# Substitutions in a minibinder against a Pseudomonas peptidase inhibitor

The target is a peptidase inhibitor I78 family protein from Pseudomonas.

Target sequence: MREDGPAHVGPSNFNRKNTMTNEEVLRTLAHLVGTPYAPALKDTIRTLTGRTRVVGPNEMCTREYDVERIQIKAGADLLIQGFDFN

Starting binder sequence: SRILAAARLLRDASKDNPDFANHHKAAEALIAKAEGSTADTLTVTTEASGKSKYSDIEMNPGYDEDGEPMRFRLDSVFDKKKNTYTHTLRLLPQ

Predicted complex (target, then binder):
Amino acid sequence: MREDGPAHVGPSNFNRKNTMTNEEVLRTLAHLVGTPYAPALKDTIRTLTGRTRVVGPNEMCTREYDVERIQIKAGADLLIQGFDFN
Amino acid sequence: SRILAAARLLRDASKDNPDFANHHKAAEALIAKAEGSTADTLTVTTEASGKSKYSDIEMNPGYDEDGEPMRFRLDSVFDKKKNTYTHTLRLLPQ
């Protein structure tokens, strides 16, 4: 018997933070590309991905390496172009 | 000048954030020094408001007033004896 029902994965807050890969984060956030950035989006991304460290465009980023930190890329028009991890 | 634009972005990004109070002071001093400069690197020394939680930063990404992309970083070194930070603002390649 291999079925637990859907609650194990579907309704959770996007797997535990330390188990979601950067590729899975990109897929989860793909629908945001081309949409406007606003500062409230950072909390939305934290919730969707389980990642606590999210840096927006035109924000200061500390220089330590963190493969789990999400960097939001946007142009001068504040339309989201993609995401980096560092 | 591009270094002046970077200093202004740093000022705006650090405004009203106590975690970056020393960086805001740095930005104000850098703006004054950057006027008329074509340098890619500027250094200032400022009185510290305590040791910062973070010392080195980069903008992610930054855009100037004309919408042109800016990459730059600020490296900051605390001098405990003098209670000062020495900050170096450096433009980075795209």
């Amino acid at each position: 018997m291999r079925e637990d029902g859907p609650a194990h994965v579907g309704p959770s807050n996007f797997n535990r933070k330390n188990t979601m890969t950067n590729e899975e984060v990109l897929r989860t956030l793909a629908h945001l590309v081309g949409t406007p950035y606003a500062p409230a989006l950072k909390d939305t991304i934290r919730t969707l991905t389980g990642r606590t460290r999210v840096v927006g465009p035109n924000e200061m980023c500390t220089r330590e390496y963190d493969v789990e930190r999400i960097q939001i890329k946007a142009g001068a028009d504040l339309l989201i172009q993609g995401f980096d991890f560092n | 000048s591009r270094i002046l634009a970077a200093a202004r972005l740093l000022r705006d990004a650090s405004k009203d954030n106590p975690d970056f109070a020393n960086h805001h002071k740095a930005a104000e001093a850098l703006i004054a020094k950057a006027e008329g400069s074509t340098a890619d690197t500027l250094t200032v020394t400022t009185e510290a408001s305590g040791k910062s939680k973070y010392s080195d930063i980069e903008m992610n990404p930054g855009y100037d007033e004309d919408g042109e992309p800016m990459r730059f970083r600020l490296d900051s070194v605390f001098d405990k004896k003098k209670n000062t930070y020495t900050h170096t603002l450096r433009l980075l390649p795209q």

All structures and outcomes described here come from computational prediction, and none has been measured.

## 1. Asn60→Glu and His87→Phe

Combining Asn60→Glu in a binder loop with His87→Phe in strand 6 reduces predicted binding. Asn60 forms backbone hydrogen bonds with target Asn58 and Glu59 and rests against Gln71, whereas His87 has no consistent contact. The variant cannot be placed reliably on the target, so the starting sequence remains the working design.

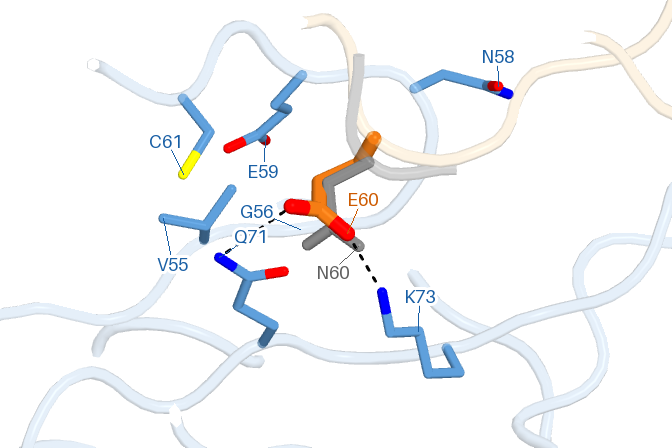
Asn60→Glu near target Asn58, Glu59 and Gln71, with the old side chain in gray, the new one in orange and target residues in blue. Here and below, any dashes link polar atoms that lie close in one sampled model; the text follows the consensus of the predictions, so the two can differ.

## 2. Asn60→Glu

On its own, Asn60→Glu also comes out behind in the prediction. Again no dependable binding arrangement emerges, so this substitution is enough to unsettle the complex. One plausible cause is repulsion between the new carboxylate and target Glu59. Asn60 is retained.

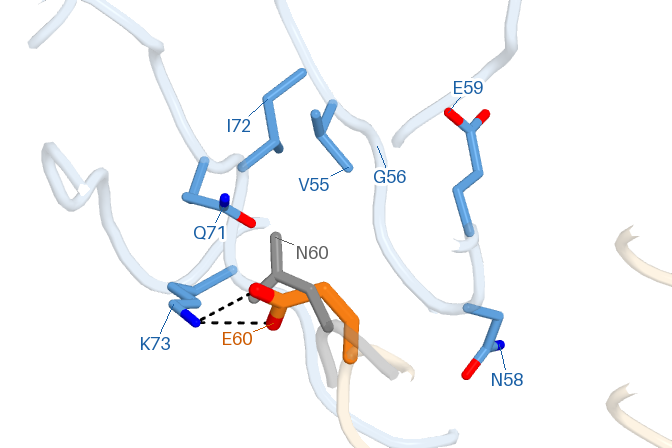
Asn60→Glu with target Asn58, Glu59, Gln71 and Lys73.

## 3. Ile57→Val

With Ile57→Val in strand 2, predicted binding is improved. Valine preserves isoleucine's contact with target Met60 and also meets Thr62, while binder Asn60 gains a hydrogen bond to target Lys73. The shorter side chain, still branched and suited to a strand, may let the chains settle closer together. This variant becomes the working design.

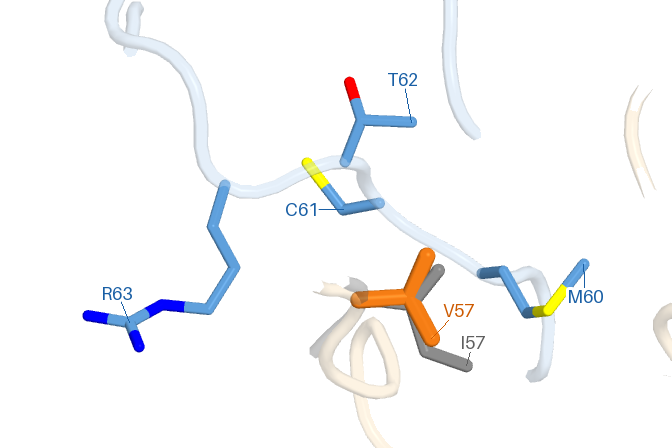
Ile57→Val beside target Met60, Cys61 and Thr62.

## 4. Pro61→Gln

The loop substitution Pro61→Gln comes out far ahead in the prediction and is carried forward. Glutamine keeps the backbone hydrogen bond with target Asn58, lies against Lys73 and hydrogen bonds to Asp84. Its flexible, polar side chain appears to reach partners unavailable to the proline ring. Elsewhere, binder Tyr63 gains contact with target Pro57, and target Met60 meets binder Ala13 while parting from Ser14 and Met59.

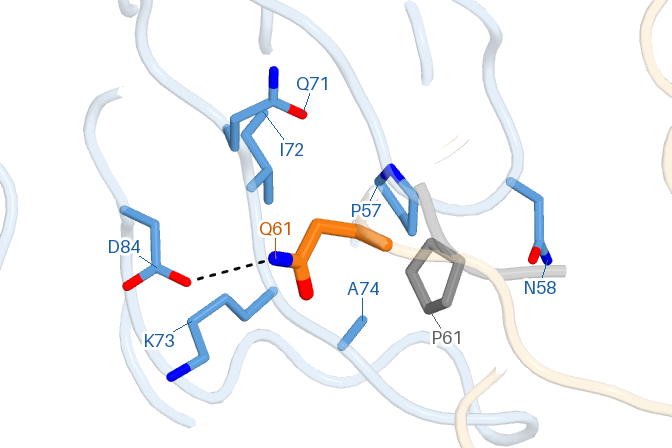
Pro61→Gln among target Asn58, Lys73 and Asp84.

## 5. Gly67→Ile

A binder carrying Gly67→Ile in strand 4 is predicted to bind more weakly and is set aside. Glycine only grazes target Ala76, and isoleucine finds no lasting partner. The effect may be indirect: binder Tyr63 stops packing against target Ala74, and binder Gln61 exchanges its bond to target Asp84 for contacts with Pro57, Ile72 and Ala74.

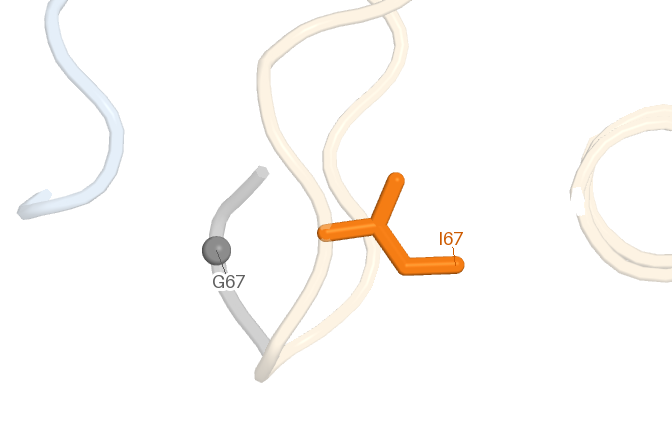
Gly67→Ile, with the old binder laid onto the new pose and no target residue near enough to draw.

## 6. Glu58→Asp and Met59→Ser

Together, Glu58→Asp and Met59→Ser in strand 2 greatly reduce predicted binding. Aspartate maintains the backbone pairing with target Cys61 and adds a salt bridge to Arg63. Serine scarcely reaches the target, whereas methionine lies against its Asn58 and Glu59, and binder Gln61 also loses target Lys73 and Asp84. The missing methionine bulk seems the likelier cause, although this pair cannot establish that. Neither substitution is kept.

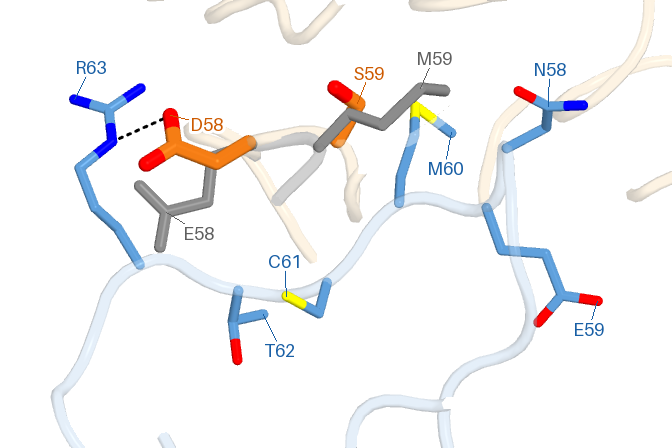
Glu58→Asp and Met59→Ser along the target segment from Asn58 to Arg63.

## 7. Leu10→Ala and Asn17→Asp

Pairing Leu10→Ala in helix 1 with Asn17→Asp in a loop improves predicted binding, and both enter the working design. Alanine gives up most of leucine's contact with target Met60, and residue 17 has no stable partner in either form. Binder Val57, Met59 and Gln61 now meet target Cys61, Met60 and Pro57, respectively, although Gln61 loses its bond to target Asp84. A smaller helix residue may leave room for strand 2 to approach, but this variant does not separate the two substitutions.

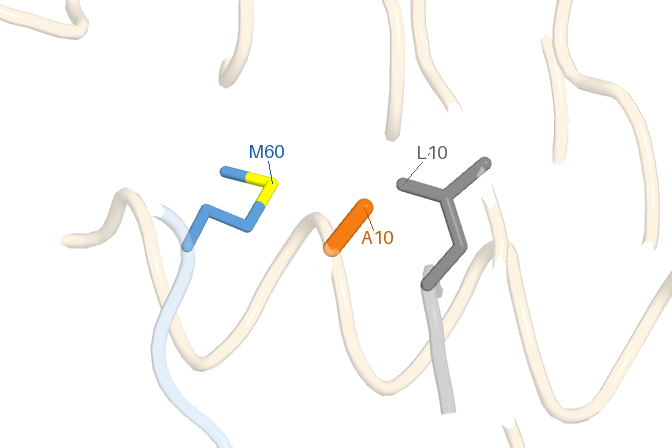
Leu10→Ala next to target Met60.

## 8. Ala10→Leu

The reversal Ala10→Leu, with Asp17 still in place, falls far behind in the prediction. Leucine regains its contact with target Met60, but the packing just acquired by binder Val57, Met59 and Gln61 disappears. This isolates position 10 and suggests that bulk there obstructs more useful contacts along the strand and loop. Alanine stays.

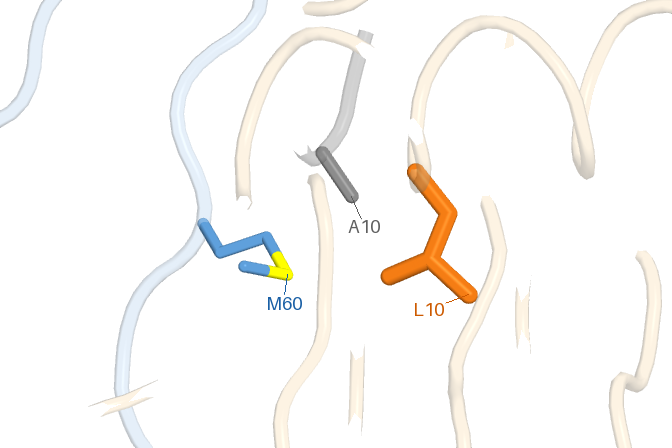
Ala10→Leu next to target Met60.

## 9. Met59→His

Predicted binding is sharply reduced by Met59→His in strand 2. Methionine spans target Asn58, Glu59 and Met60, while the histidine variant has no trustworthy placement. A rigid, polar ring probably cannot follow this surface as a flexible, nonpolar chain does, and the working design keeps Met59.

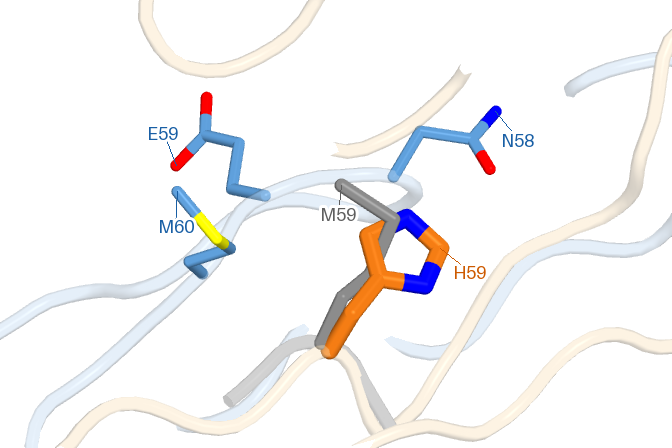
Met59→His with target Asn58, Glu59 and Met60.

## 10. Asp56→Ser

The strand 2 variant Asp56→Ser is predicted to bind much more weakly and is discarded. Serine touches target Arg63 and pairs with its backbone, but cannot reproduce aspartate's salt bridge. Binder Gln61 also loses its hold on target Pro57, Ile72 and Ala74. The negative charge at position 56 thus appears to matter more than the contacts that replace it.

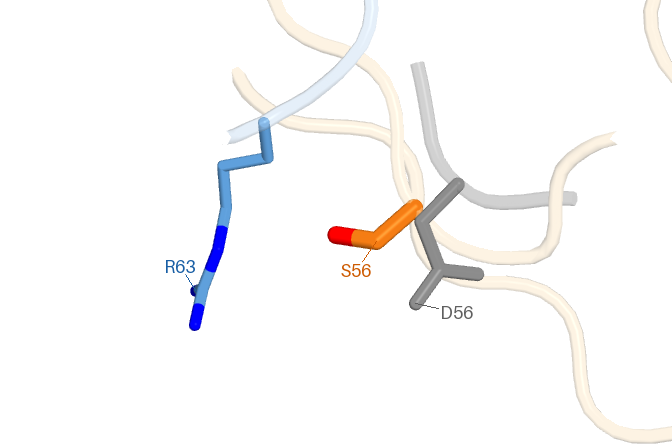
Asp56→Ser beside target Arg63.

## 11. Arg73→Met

Arg73→Met in strand 5 leaves predicted binding essentially unchanged. The binder's arginine lies against target Arg63 despite their shared positive charge, and methionine preserves that contact without the charge. Any repulsion therefore seems minor, perhaps because nearby binder carboxylates offset it. Arg73 remains in the working design.

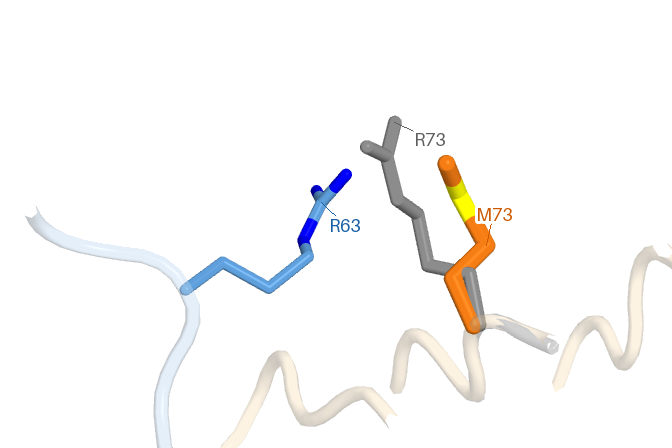
Arg73→Met beside target Arg63.

## 12. Glu58→Tyr and Asp75→His

Glu58→Tyr in strand 2 and Asp75→His in strand 5 jointly come out behind in the prediction and are not adopted. Tyrosine retains the contacts with target Cys61 and Arg63 and extends to Glu64. Histidine, however, forfeits the salt bridge to target Arg63, and the bridge from binder Asp56 is lost too. Weaker charge pairing could explain the result, though neither substitution can be blamed individually.

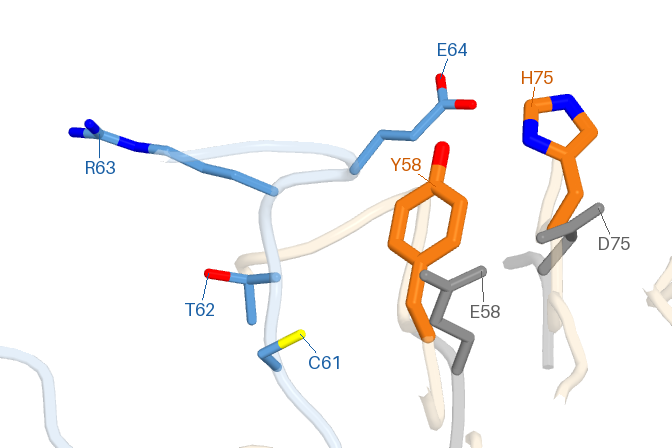
Glu58→Tyr and Asp75→His around target Cys61, Arg63 and Glu64.

## 13. Ala10→Lys

With Ala10→Lys in helix 1, predicted binding is greatly reduced. Alanine only brushes target Met60, and lysine yields no reliable complex from which to read new contacts. A long, charged side chain is presumably a poor fit beside this nonpolar target residue, so Ala10 is kept.

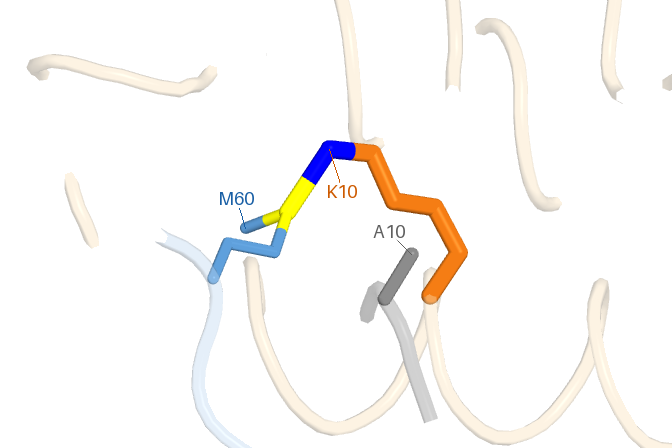
Ala10→Lys near target Met60.

## 14. Phe20→Leu and Tyr63→Lys

The variant with Phe20→Leu in a loop and Tyr63→Lys in strand 3 comes out far behind in the prediction. Leucine retains little of phenylalanine's packing against target Met60. Lysine preserves the hydrogen bonds to target Asn58 and Ala74 but loses Ala76, and binder Gln61 no longer pairs with the Asn58 backbone. Either aromatic ring, or both, may be important, and both remain in the working design.

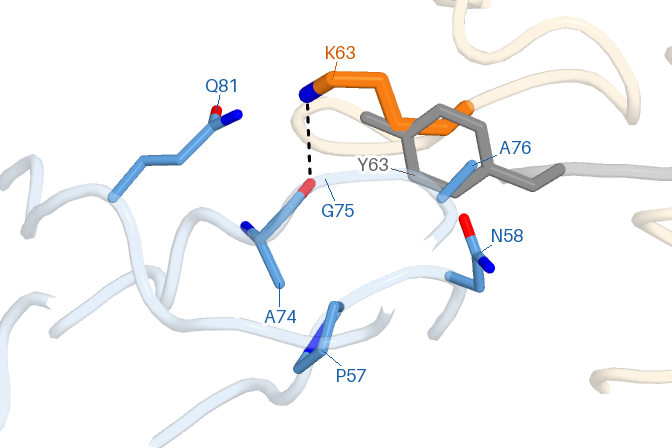
Tyr63→Lys with target Asn58, Ala74, Gly75 and Ala76.

## 15. Gln61→Tyr and Tyr63→Gln

Exchanging the loop and strand residues through Gln61→Tyr and Tyr63→Gln reduces predicted binding. Tyr61 rests against target Gln71 and Lys73 but lacks glutamine's hydrogen bonds to Asn58, Ile72 and Ala74. Gln63 keeps most of the earlier contacts, replacing packing against target Ala76 with a bond to its backbone. The losses point tentatively to position 61, and the exchange is dropped.

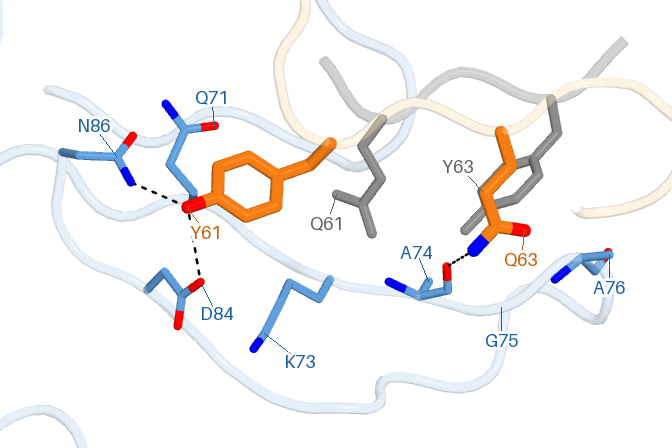
Gln61→Tyr and Tyr63→Gln near target Gln71, Lys73, Ala74 and Ala76.

## 16. Gln61→Phe

Gln61→Phe alone gives a design that is predicted to bind more weakly. The ring lies against target Gln71, Lys73 and Asp84, but the hydrogen bonds to the target backbone are gone. As with tyrosine, aromatic packing seems unable to compensate for the amide's polar interactions. Glutamine is retained.

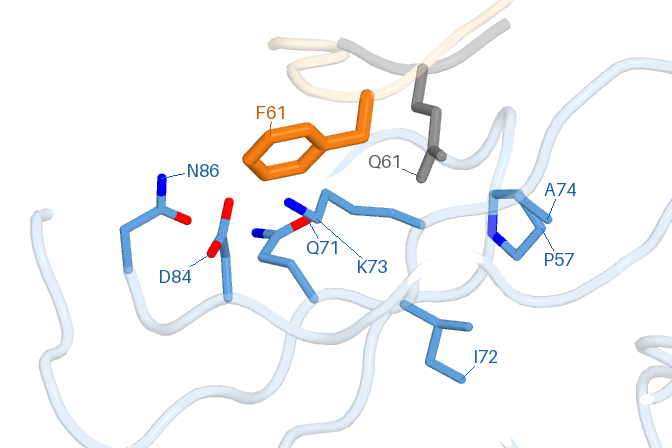
Gln61→Phe among target Gln71, Lys73 and Asp84.

## 17. Glu58→Asp

Predicted binding is about the same with Glu58→Asp, so the working design keeps glutamate. Both residues pair with the backbone of target Cys61 and touch Arg63, and aspartate's added salt bridge to Arg63 brings no evident benefit. This tolerance implicates Met59→Ser in the large loss of variant 6, although the surrounding sequence has since changed.

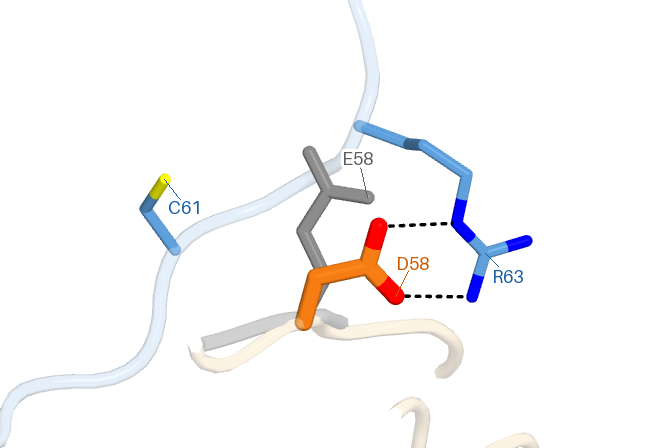
Glu58→Asp beside target Cys61 and Arg63.

## 18. Glu58→Ala and Phe72→Met

A binder with Glu58→Ala in strand 2 and Phe72→Met in strand 5 is predicted to bind far more weakly and is not taken forward. Alanine keeps the backbone bond with target Cys61 but no longer reaches Arg63, while methionine loses phenylalanine's contact with target Met60. Packing is thus removed from separate parts of the interface, and the share due to each substitution is unresolved.

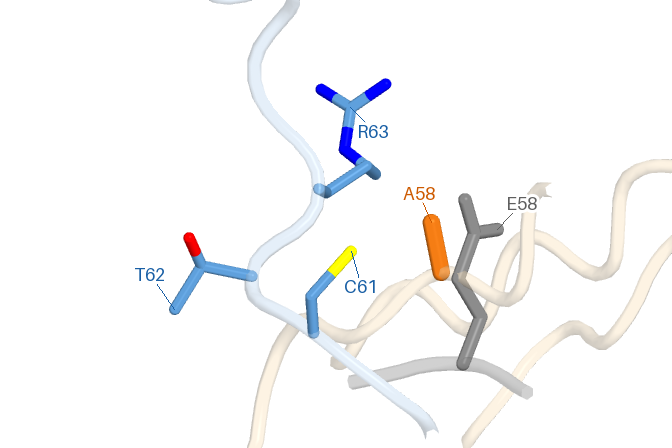
Glu58→Ala with target Cys61, Thr62 and Arg63.

## 19. Ala10→Tyr

Ala10→Tyr in helix 1 puts the design far behind in the prediction, and alanine is retained. Tyrosine reaches target Met60, but binder Phe72 loses that same partner and binder Gln61 loses its bond to target Ile72. As with leucine and lysine, the larger side chain probably crowds the site.

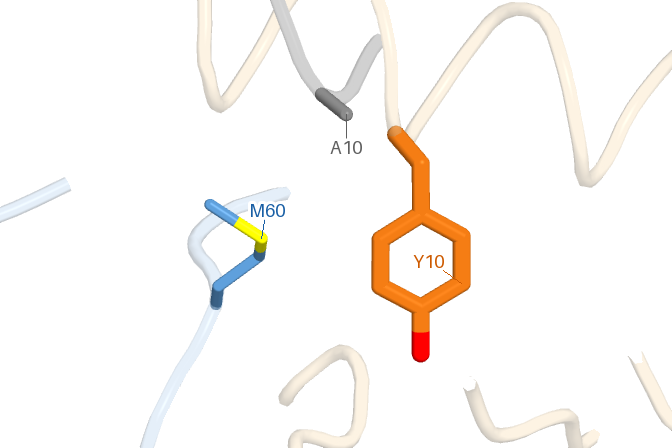
Ala10→Tyr next to target Met60.

## The resulting design and the target's preferences

The best design overall is variant 7, which carries Leu10→Ala, Asn17→Asp, Ile57→Val and Pro61→Gln. It is predicted to bind far more tightly than the starting binder, and its interface is modelled with confidence.

Final binder sequence: SRILAAARLARDASKDDPDFANHHKAAEALIAKAEGSTADTLTVTTEASGKSKYSDVEMNQGYDEDGEPMRFRLDSVFDKKKNTYTHTLRLLPQ

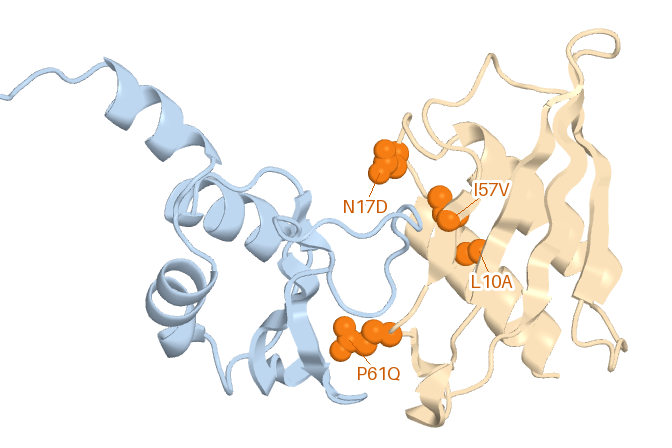
The whole final complex, with the target in pale blue, the binder in pale orange and side chains that differ from the start as orange spheres.

The predictions favor a binder that lays strand 2 along the target loop from Asn58 to Arg63 and surrounds target Met60 with nonpolar side chains. Binder Ala13, Phe20, Val57, Met59 and Phe72 supply that surface, with valine preferred to isoleucine at position 57 and flexible methionine preferred at 59. Position 10 does best as a small alanine, even though it then makes little contact itself. Nothing shows that Asp17 contributes.

At target Arg63, the predictions favor an acidic side chain at binder position 56 and, less certainly, at 75. Position 58 accepts glutamate or aspartate, and position 73 accepts arginine or methionine. At the other end of the interface, binder position 61 does best as glutamine, which hydrogen bonds to the target backbone at Ile72 and Ala74, while binder Tyr63 covers target Gly75 and Ala76.

The binder changes to avoid, as predicted, are large side chains at position 10, serine at 56, histidine and probably serine at 59, glutamate at 60, proline or an aromatic ring at 61, and isoleucine at 67. The rings of Phe20, Tyr63 and Phe72 also seem worth preserving, although that evidence comes only from paired substitutions.